Engineer: The starting design is a 79-residue minibinder against a LuxR C-terminal-related transcriptional regulator from Methylobacterium.

Target: MSASARDILRLIQQISGAEVAHHVREACMGKRVSLSVVAMMSDAHPFRRILDRPAMAQLIEIVRHDLRRGDHVRFPTRIESAYLRDREARAERLRQLITAGLSTGDIARAARVSSRTVENHRARMRREGLSPQEIQS

Starting binder: MKVRIDKNVIDGILELDITNEKGNEWVVAKLPDGSYIVFLADRPDEGSSFIDEKTEELLINIYKEYKNIEDEVEVEVED

Structure prediction before any mutation:
Amino acid sequence: MSASARDILRLIQQISGAEVAHHVREACMGKRVSLSVVAMMSDAHPFRRILDRPAMAQLIEIVRHDLRRGDHVRFPTRIESAYLRDREARAERLRQLITAGLSTGDIARAARVSSRTVENHRARMRREGLSPQEIQS
Amino acid sequence: MKVRIDKNVIDGILELDITNEKGNEWVVAKLPDGSYIVFLADRPDEGSSFIDEKTEELLINIYKEYKNIEDEVEVEVED
Repeated sequence: MSASARDILRLIQQISGAEVAHHVREACMGKRVSLSVVAMMSDAHPFRRILDRPAMAQLIEIVRHDLRRGDHVRFPTRIESAYLRDREARAERLRQLITAGLSTGDIARAARVSSRTVENHRARMRREGLSPQEIQS
Repeated sequence: MKVRIDKNVIDGILELDITNEKGNEWVVAKLPDGSYIVFLADRPDEGSSFIDEKTEELLINIYKEYKNIEDEVEVEVED
């Protein structure tokens, strides 16, 4: 299973706290960062400018022993993160409106999406077993 | 590879949903600053973390070529 940027930042937060994790995110946003042991041992590695030596050593041990992945992780940019956050909020609102039993036209207007998007969301909910009857309680 | 491309417009933003024969499904969009975002359809909260650079580049090129389709198309693309 590949590690996401969120997984890596969560590990850094657990090791060194939220402020350090925030600085890593800021330093790495929009970049692909290598998680190979060789790259992480390098003094030039982006994490080393922010993590102290004990924290970096702890992260390397977790990465080498606990995570099986490719050699890199991509960190989202600020605008990418905002886009994904807004998209998730719209998806949640769509789920709520669909569960409430509103028509496709009413949902499209209320959520400011196309009718096709509403119908695609209905289909996705059916595949996941989230029918209006199962959700309305 | 052969892909199915579905067009979605969300609050004025064009997304292409791209599915291959192996069942991989991605979403591509162009952001307001002119950059692109690519993500797995079933893991949108992860962004492009699980997508390698070669695949990301391919999907962005598909977006550039097919952004003007009407609703959907099925095409062969070079990978």

How does it sit?

Analyst: Every structure and binding effect here is a computational prediction, not a measurement. The binder's strands lay I13, L31, I37 and F39 against the target helix bearing I79, E80, Y83 and L84. Binder E15 hydrogen-bonds to target Y83 and forms a salt bridge with R87. To one side, binder I10 meets target R90 and T117; to the other, a loop runs along the target's N-terminus.

Engineer: In that loop, S49 touches target S4 and hydrogen-bonds to the backbone of A5. What does S49M do?

Analyst: It is predicted to be neutral. Methionine gives up the hydrogen bond and rests on target S2, while binder N8 gains bonds to target S114 and T117, perhaps compensating.

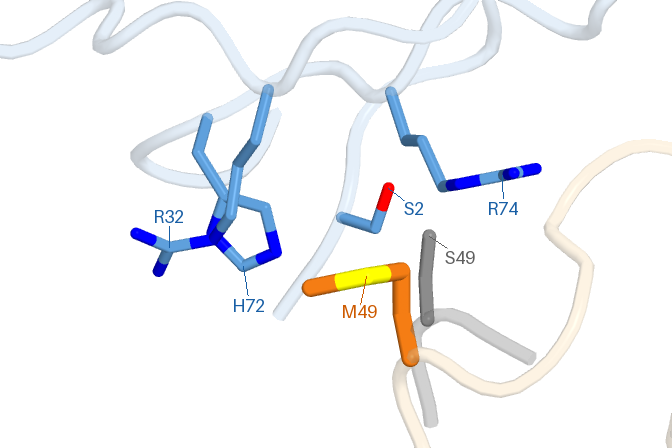
S49M near target S2, R32 and R74, with the old side chain gray, the new one orange and target residues blue. The close-ups each come from a single predicted structure, whose polar contacts are dashed; the text goes by what most predictions agree on, which may be fewer bonds.

Engineer: And D11A with F39L? D11 grazes target R112, and F39 lies against Y83, L84 and R87.

Analyst: A large predicted loss, with no reliable pose. Leucine may fill the aromatic ring's space poorly, but removing the aspartate could also matter.

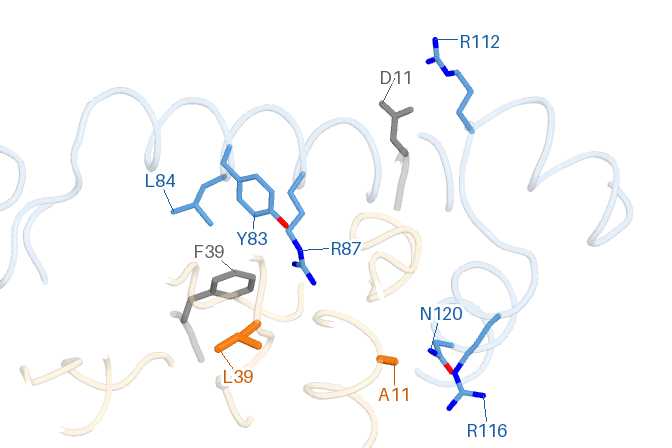
F39L and D11A, with target Y83, L84, R87 and R112.

Engineer: P32V and E46W change loop residues that brush target I79 and contact S4, respectively.

Analyst: Together they are predicted to diminish binding sharply, and the placement becomes uncertain. Lost proline rigidity or tryptophan's bulk could be responsible.

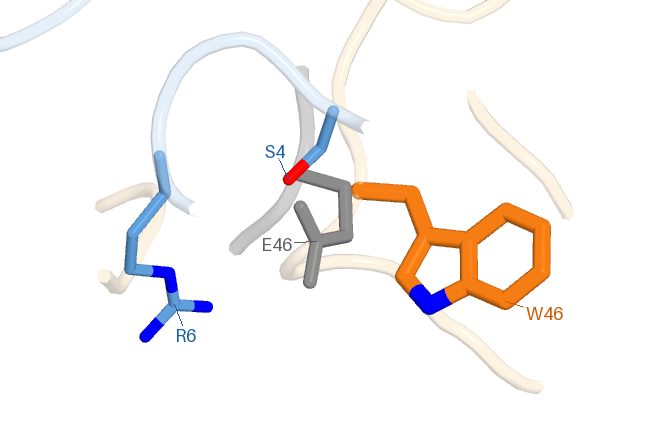
E46W beside target S4 and R6.

Engineer: F50 covers target S2, A3 and S4. What about F50V?

Analyst: Predicted binding hardly changes. Valine only skims target S2, so the ring seems dispensable at this stage.

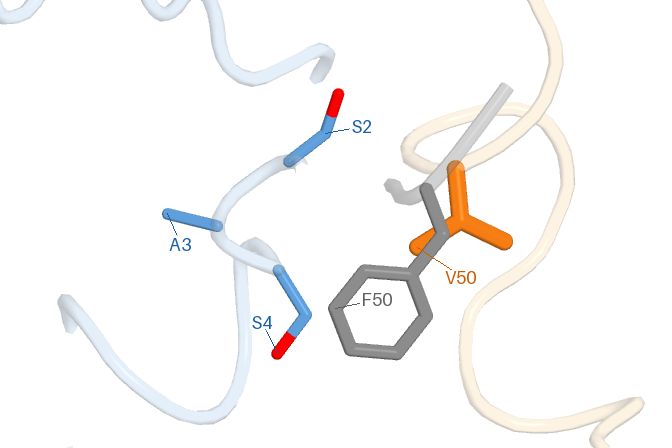
F50V with target S2, A3 and S4.

Engineer: K54S alters a helix residue with no lasting target contact.

Analyst: The modelled interaction holds level. Serine makes no lasting contact either, which probably explains the indifference.

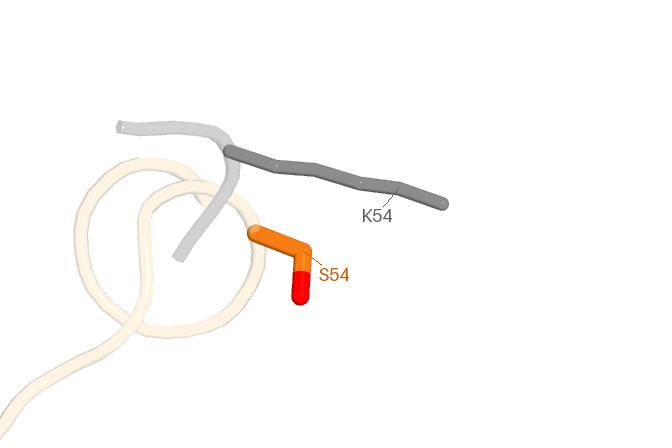
K54S, with no target residue near enough to draw.

Engineer: D45Q removes the charge that pairs with target R6.

Analyst: That is predicted to be neutral too. Glutamine lies against target R6 and E88, suggesting the salt bridge is replaceable. The starting design remains the incumbent.

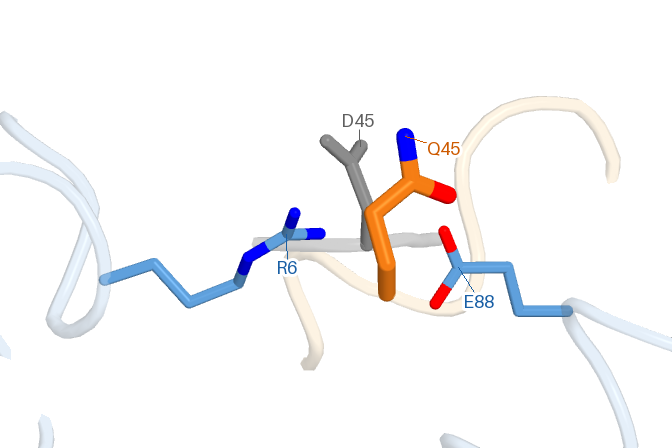
D45Q with target R6 and E88.

Engineer: L40P puts proline at a strand position that has no steady hold on the target.

Analyst: It is predicted to boost binding, and becomes the incumbent. Proline makes no steady contact itself, but the pose shifts and binder I10 reaches target Y83 and D86. The effect is presumably indirect, through backbone shape.

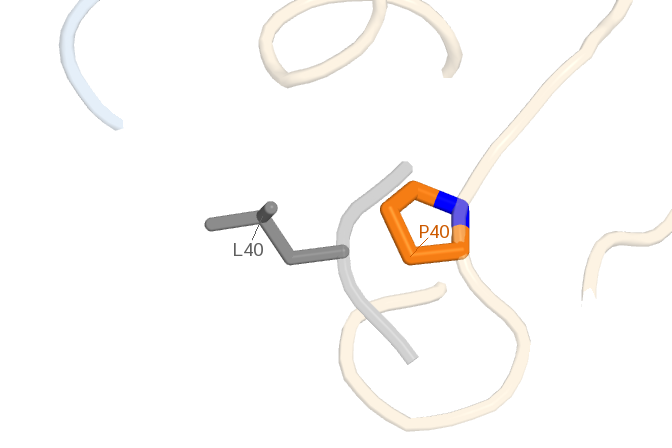
L40P, with no target residue within drawing range.

Engineer: With P40 in place, what about L31G and F50E? L31 sits on target I79, E80 and Y83, and F50 on S4.

Analyst: The modelled interaction gets weaker. The pose moves, glycine loses the leucine's contacts, and glutamate only grazes target S2 and S4. Stripping hydrophobic cover from the helix is a plausible cause, though the added charge may contribute.

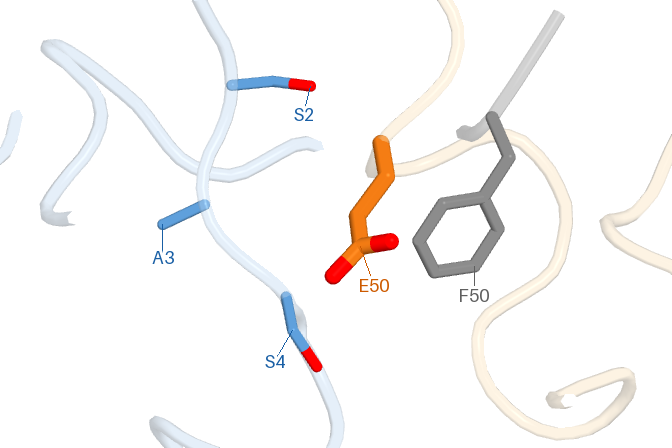
F50E beside target S2, A3 and S4.

Engineer: A29L enlarges a strand residue that touches target Y83.

Analyst: It is predicted to destabilize the complex severely. Leucine still meets target Y83, but binder I10 loses Y83, D86 and R87. The larger side chain probably crowds a snug spot.

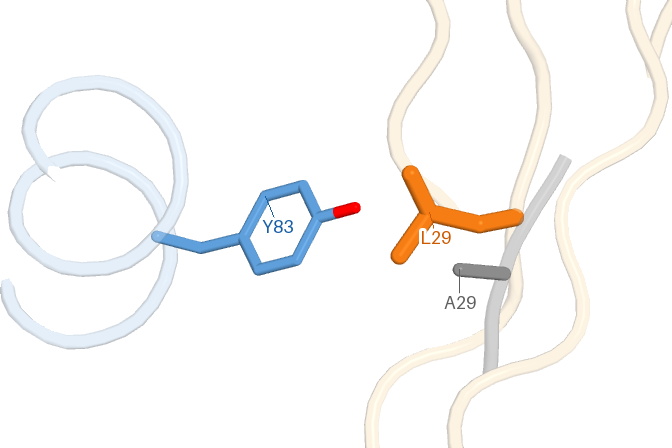
A29L against target Y83.

Engineer: How do D17I and T19I fare? Both original residues just reach target N120.

Analyst: They bring a predicted gain, and both are carried forward. I17 stays marginal and I19 has no steady contact. In a shifted pose, binder K7 and N8 hydrogen-bond to target N120, and binder V9 pairs backbones with target S114. Isoleucine favors strands and may settle the sheet, but neither mutation can be credited alone.

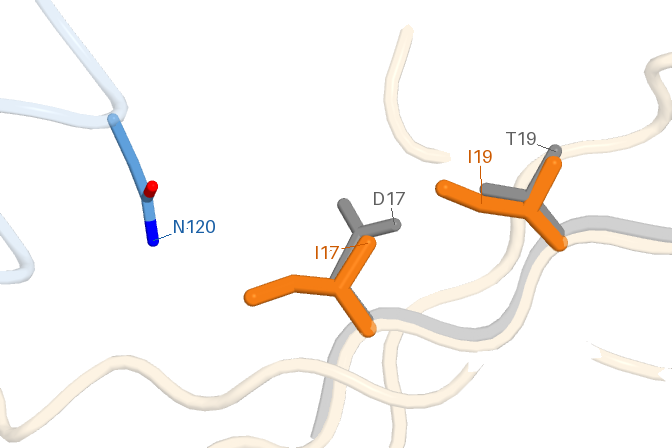
D17I and T19I near target N120.

Engineer: I10 now nestles against target R90, V113 and T117. What if I10V trims it?

Analyst: The predicted loss is large. Valine keeps target R90 and V113 but misses T117, and binder K7 loses its bond to target N120. That extra carbon seems to help seat the strand.

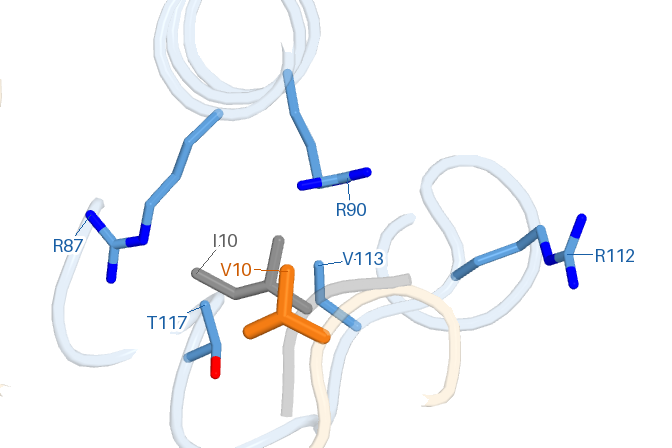
I10V among target R87, R90, V113 and T117.

Engineer: Consider D6T with I13R. D6 forms a salt bridge with target R116, and I13 leans on Y83.

Analyst: The pair is predicted to stabilize the complex, giving a new incumbent. T6 only brushes target R116 and N120, while R13 bridges to D86 despite the like charge of R90 nearby. Binder I10 and A29 gain contact with target R87 and Y83, respectively. The new charge pair may help, though its share isn't isolated.

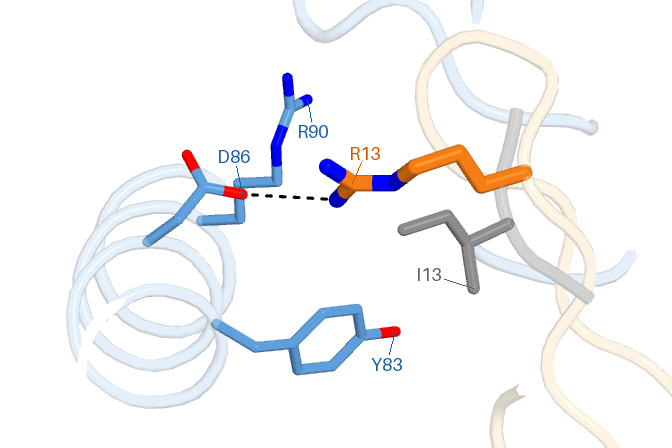
I13R with target Y83, D86 and R90.

Engineer: What of S48T and D52E? S48 rests on target R74, and D52 skims R32.

Analyst: These are predicted to be strongly deleterious. The pose shifts, leaving T48 scarcely touching target R74 and P76, and E52 grazing M1. Binder contacts with target I79, R87 and E88 also slip. The loop may have little room for larger residues here.

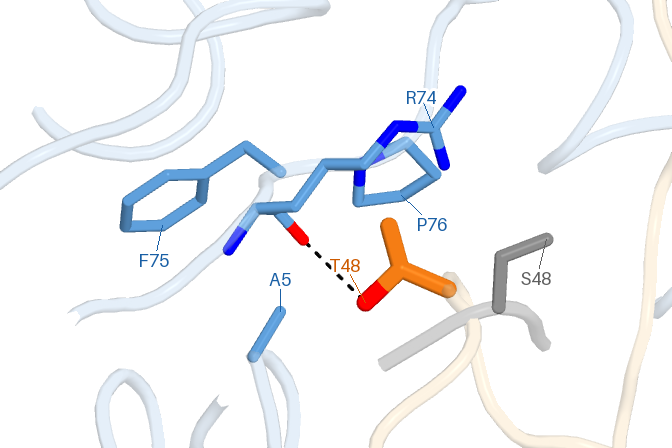
S48T near target A5, R74, F75 and P76.

Engineer: E15Q keeps the shape of the residue that engages target Y83 and R87, but drops its charge.

Analyst: The modelled interaction gets far weaker, and no dependable pose emerges. Glutamine can hydrogen-bond but cannot form the salt bridge to target R87, so the charge appears essential.

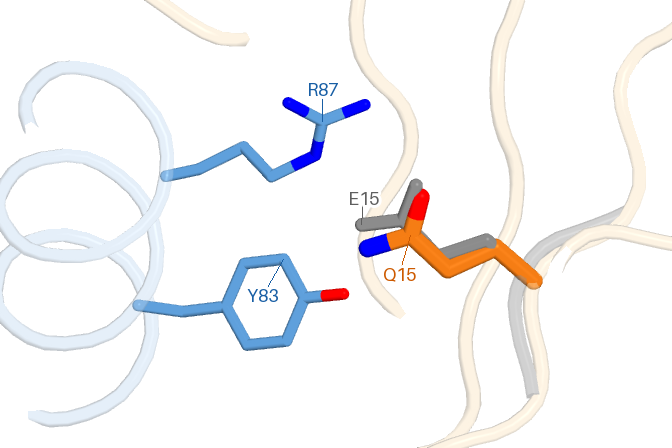
E15Q with target Y83 and R87.

Engineer: And E15L at that same site, with F50K? F50 currently spans target S2, A3, S4 and R68.

Analyst: A steep predicted loss, in a different pose. L15 lies on target I79 and Y83, and K50 has no steady partner. This fits a need for negative charge at binder position 15, although lysine may add to the damage.

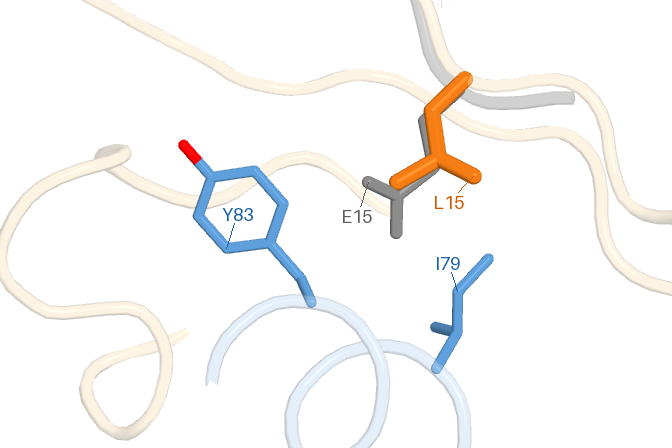
E15L with target I79 and Y83.

Engineer: How about K7N and S49R? K7's backbone bonds to target N120, while S49 touches S4 and bonds to the backbones of A5 and R74.

Analyst: They are predicted to diminish binding greatly. N7 keeps its backbone bond. R49 bridges to target E80 but presses against the positive R74, and loses serine's bonds. Since methionine was tolerated earlier, charge may matter more than size, though the incumbent has changed and K7N could contribute.

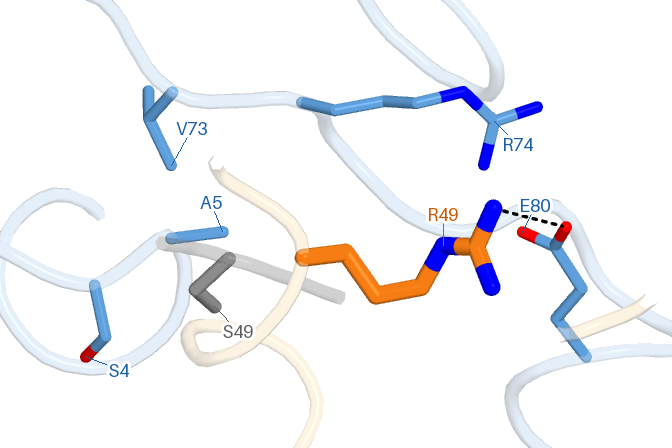
S49R among target S4, A5, R74 and E80.

Engineer: And E25S with D33N? E25 forms salt bridges with target R124 and R127, and D33 touches I79.

Analyst: The combination is predicted to be deleterious. N33 keeps its contact, whereas S25 lets go of both arginines, making the lost bridges the likelier cause.

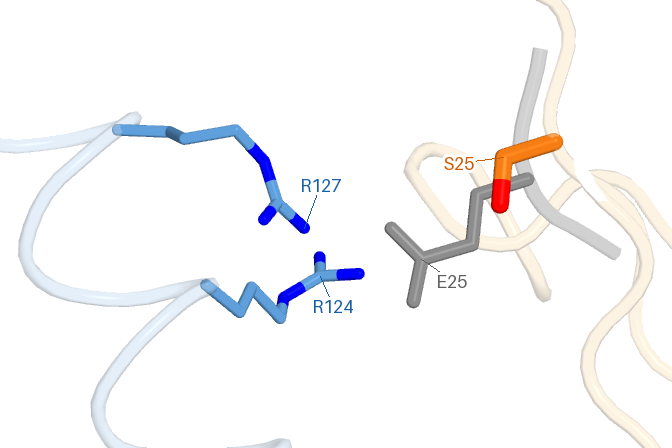
E25S with target R124 and R127.

Engineer: Which design comes out best?

Analyst: The one carrying D6T, I13R, D17I, T19I and L40P. It has a confidently modelled interface and is predicted to bind far better than the start.

Final binder: MKVRITKNVIDGRLELIIINEKGNEWVVAKLPDGSYIVFPADRPDEGSSFIDEKTEELLINIYKEYKNIEDEVEVEVED

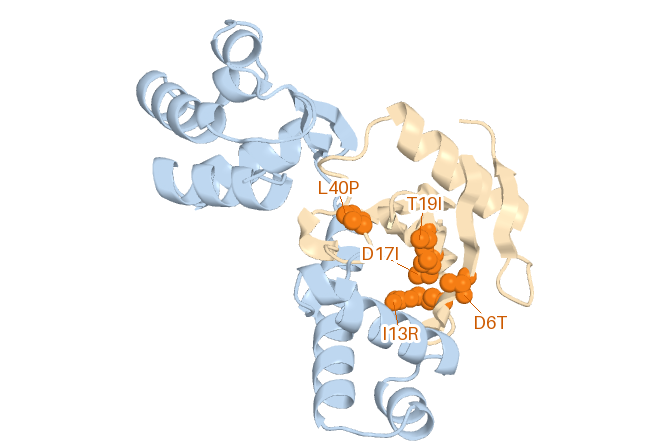
The final complex, with the target pale blue, the binder pale orange and the changed side chains as orange spheres.

Engineer: So what does this target want from a binder?

Analyst: The predictions favor a close hydrophobic fit over the target's I79 to R87 stretch, supplied by binder L31, I37 and F39, with a small A29 against target Y83. They also favor a full isoleucine at binder position 10, on a strand hydrogen-bonded to target S114, T117 and N120.

Around that core, they favor complementary charges: above all binder E15 facing target R87, and probably binder E25 facing target R124 and R127, and binder R13 facing target D86. Changes with little direct contact also count, namely P40 and the I17 and I19 pair, while binder positions 45 and 54 looked tolerant in the starting design.

They argue against neutralizing binder E15, shortening I10 or enlarging A29. Less certainly, because those mutations came in pairs, they discourage shrinking binder L31 or F39, enlarging S48, or putting a positive charge beside target R74.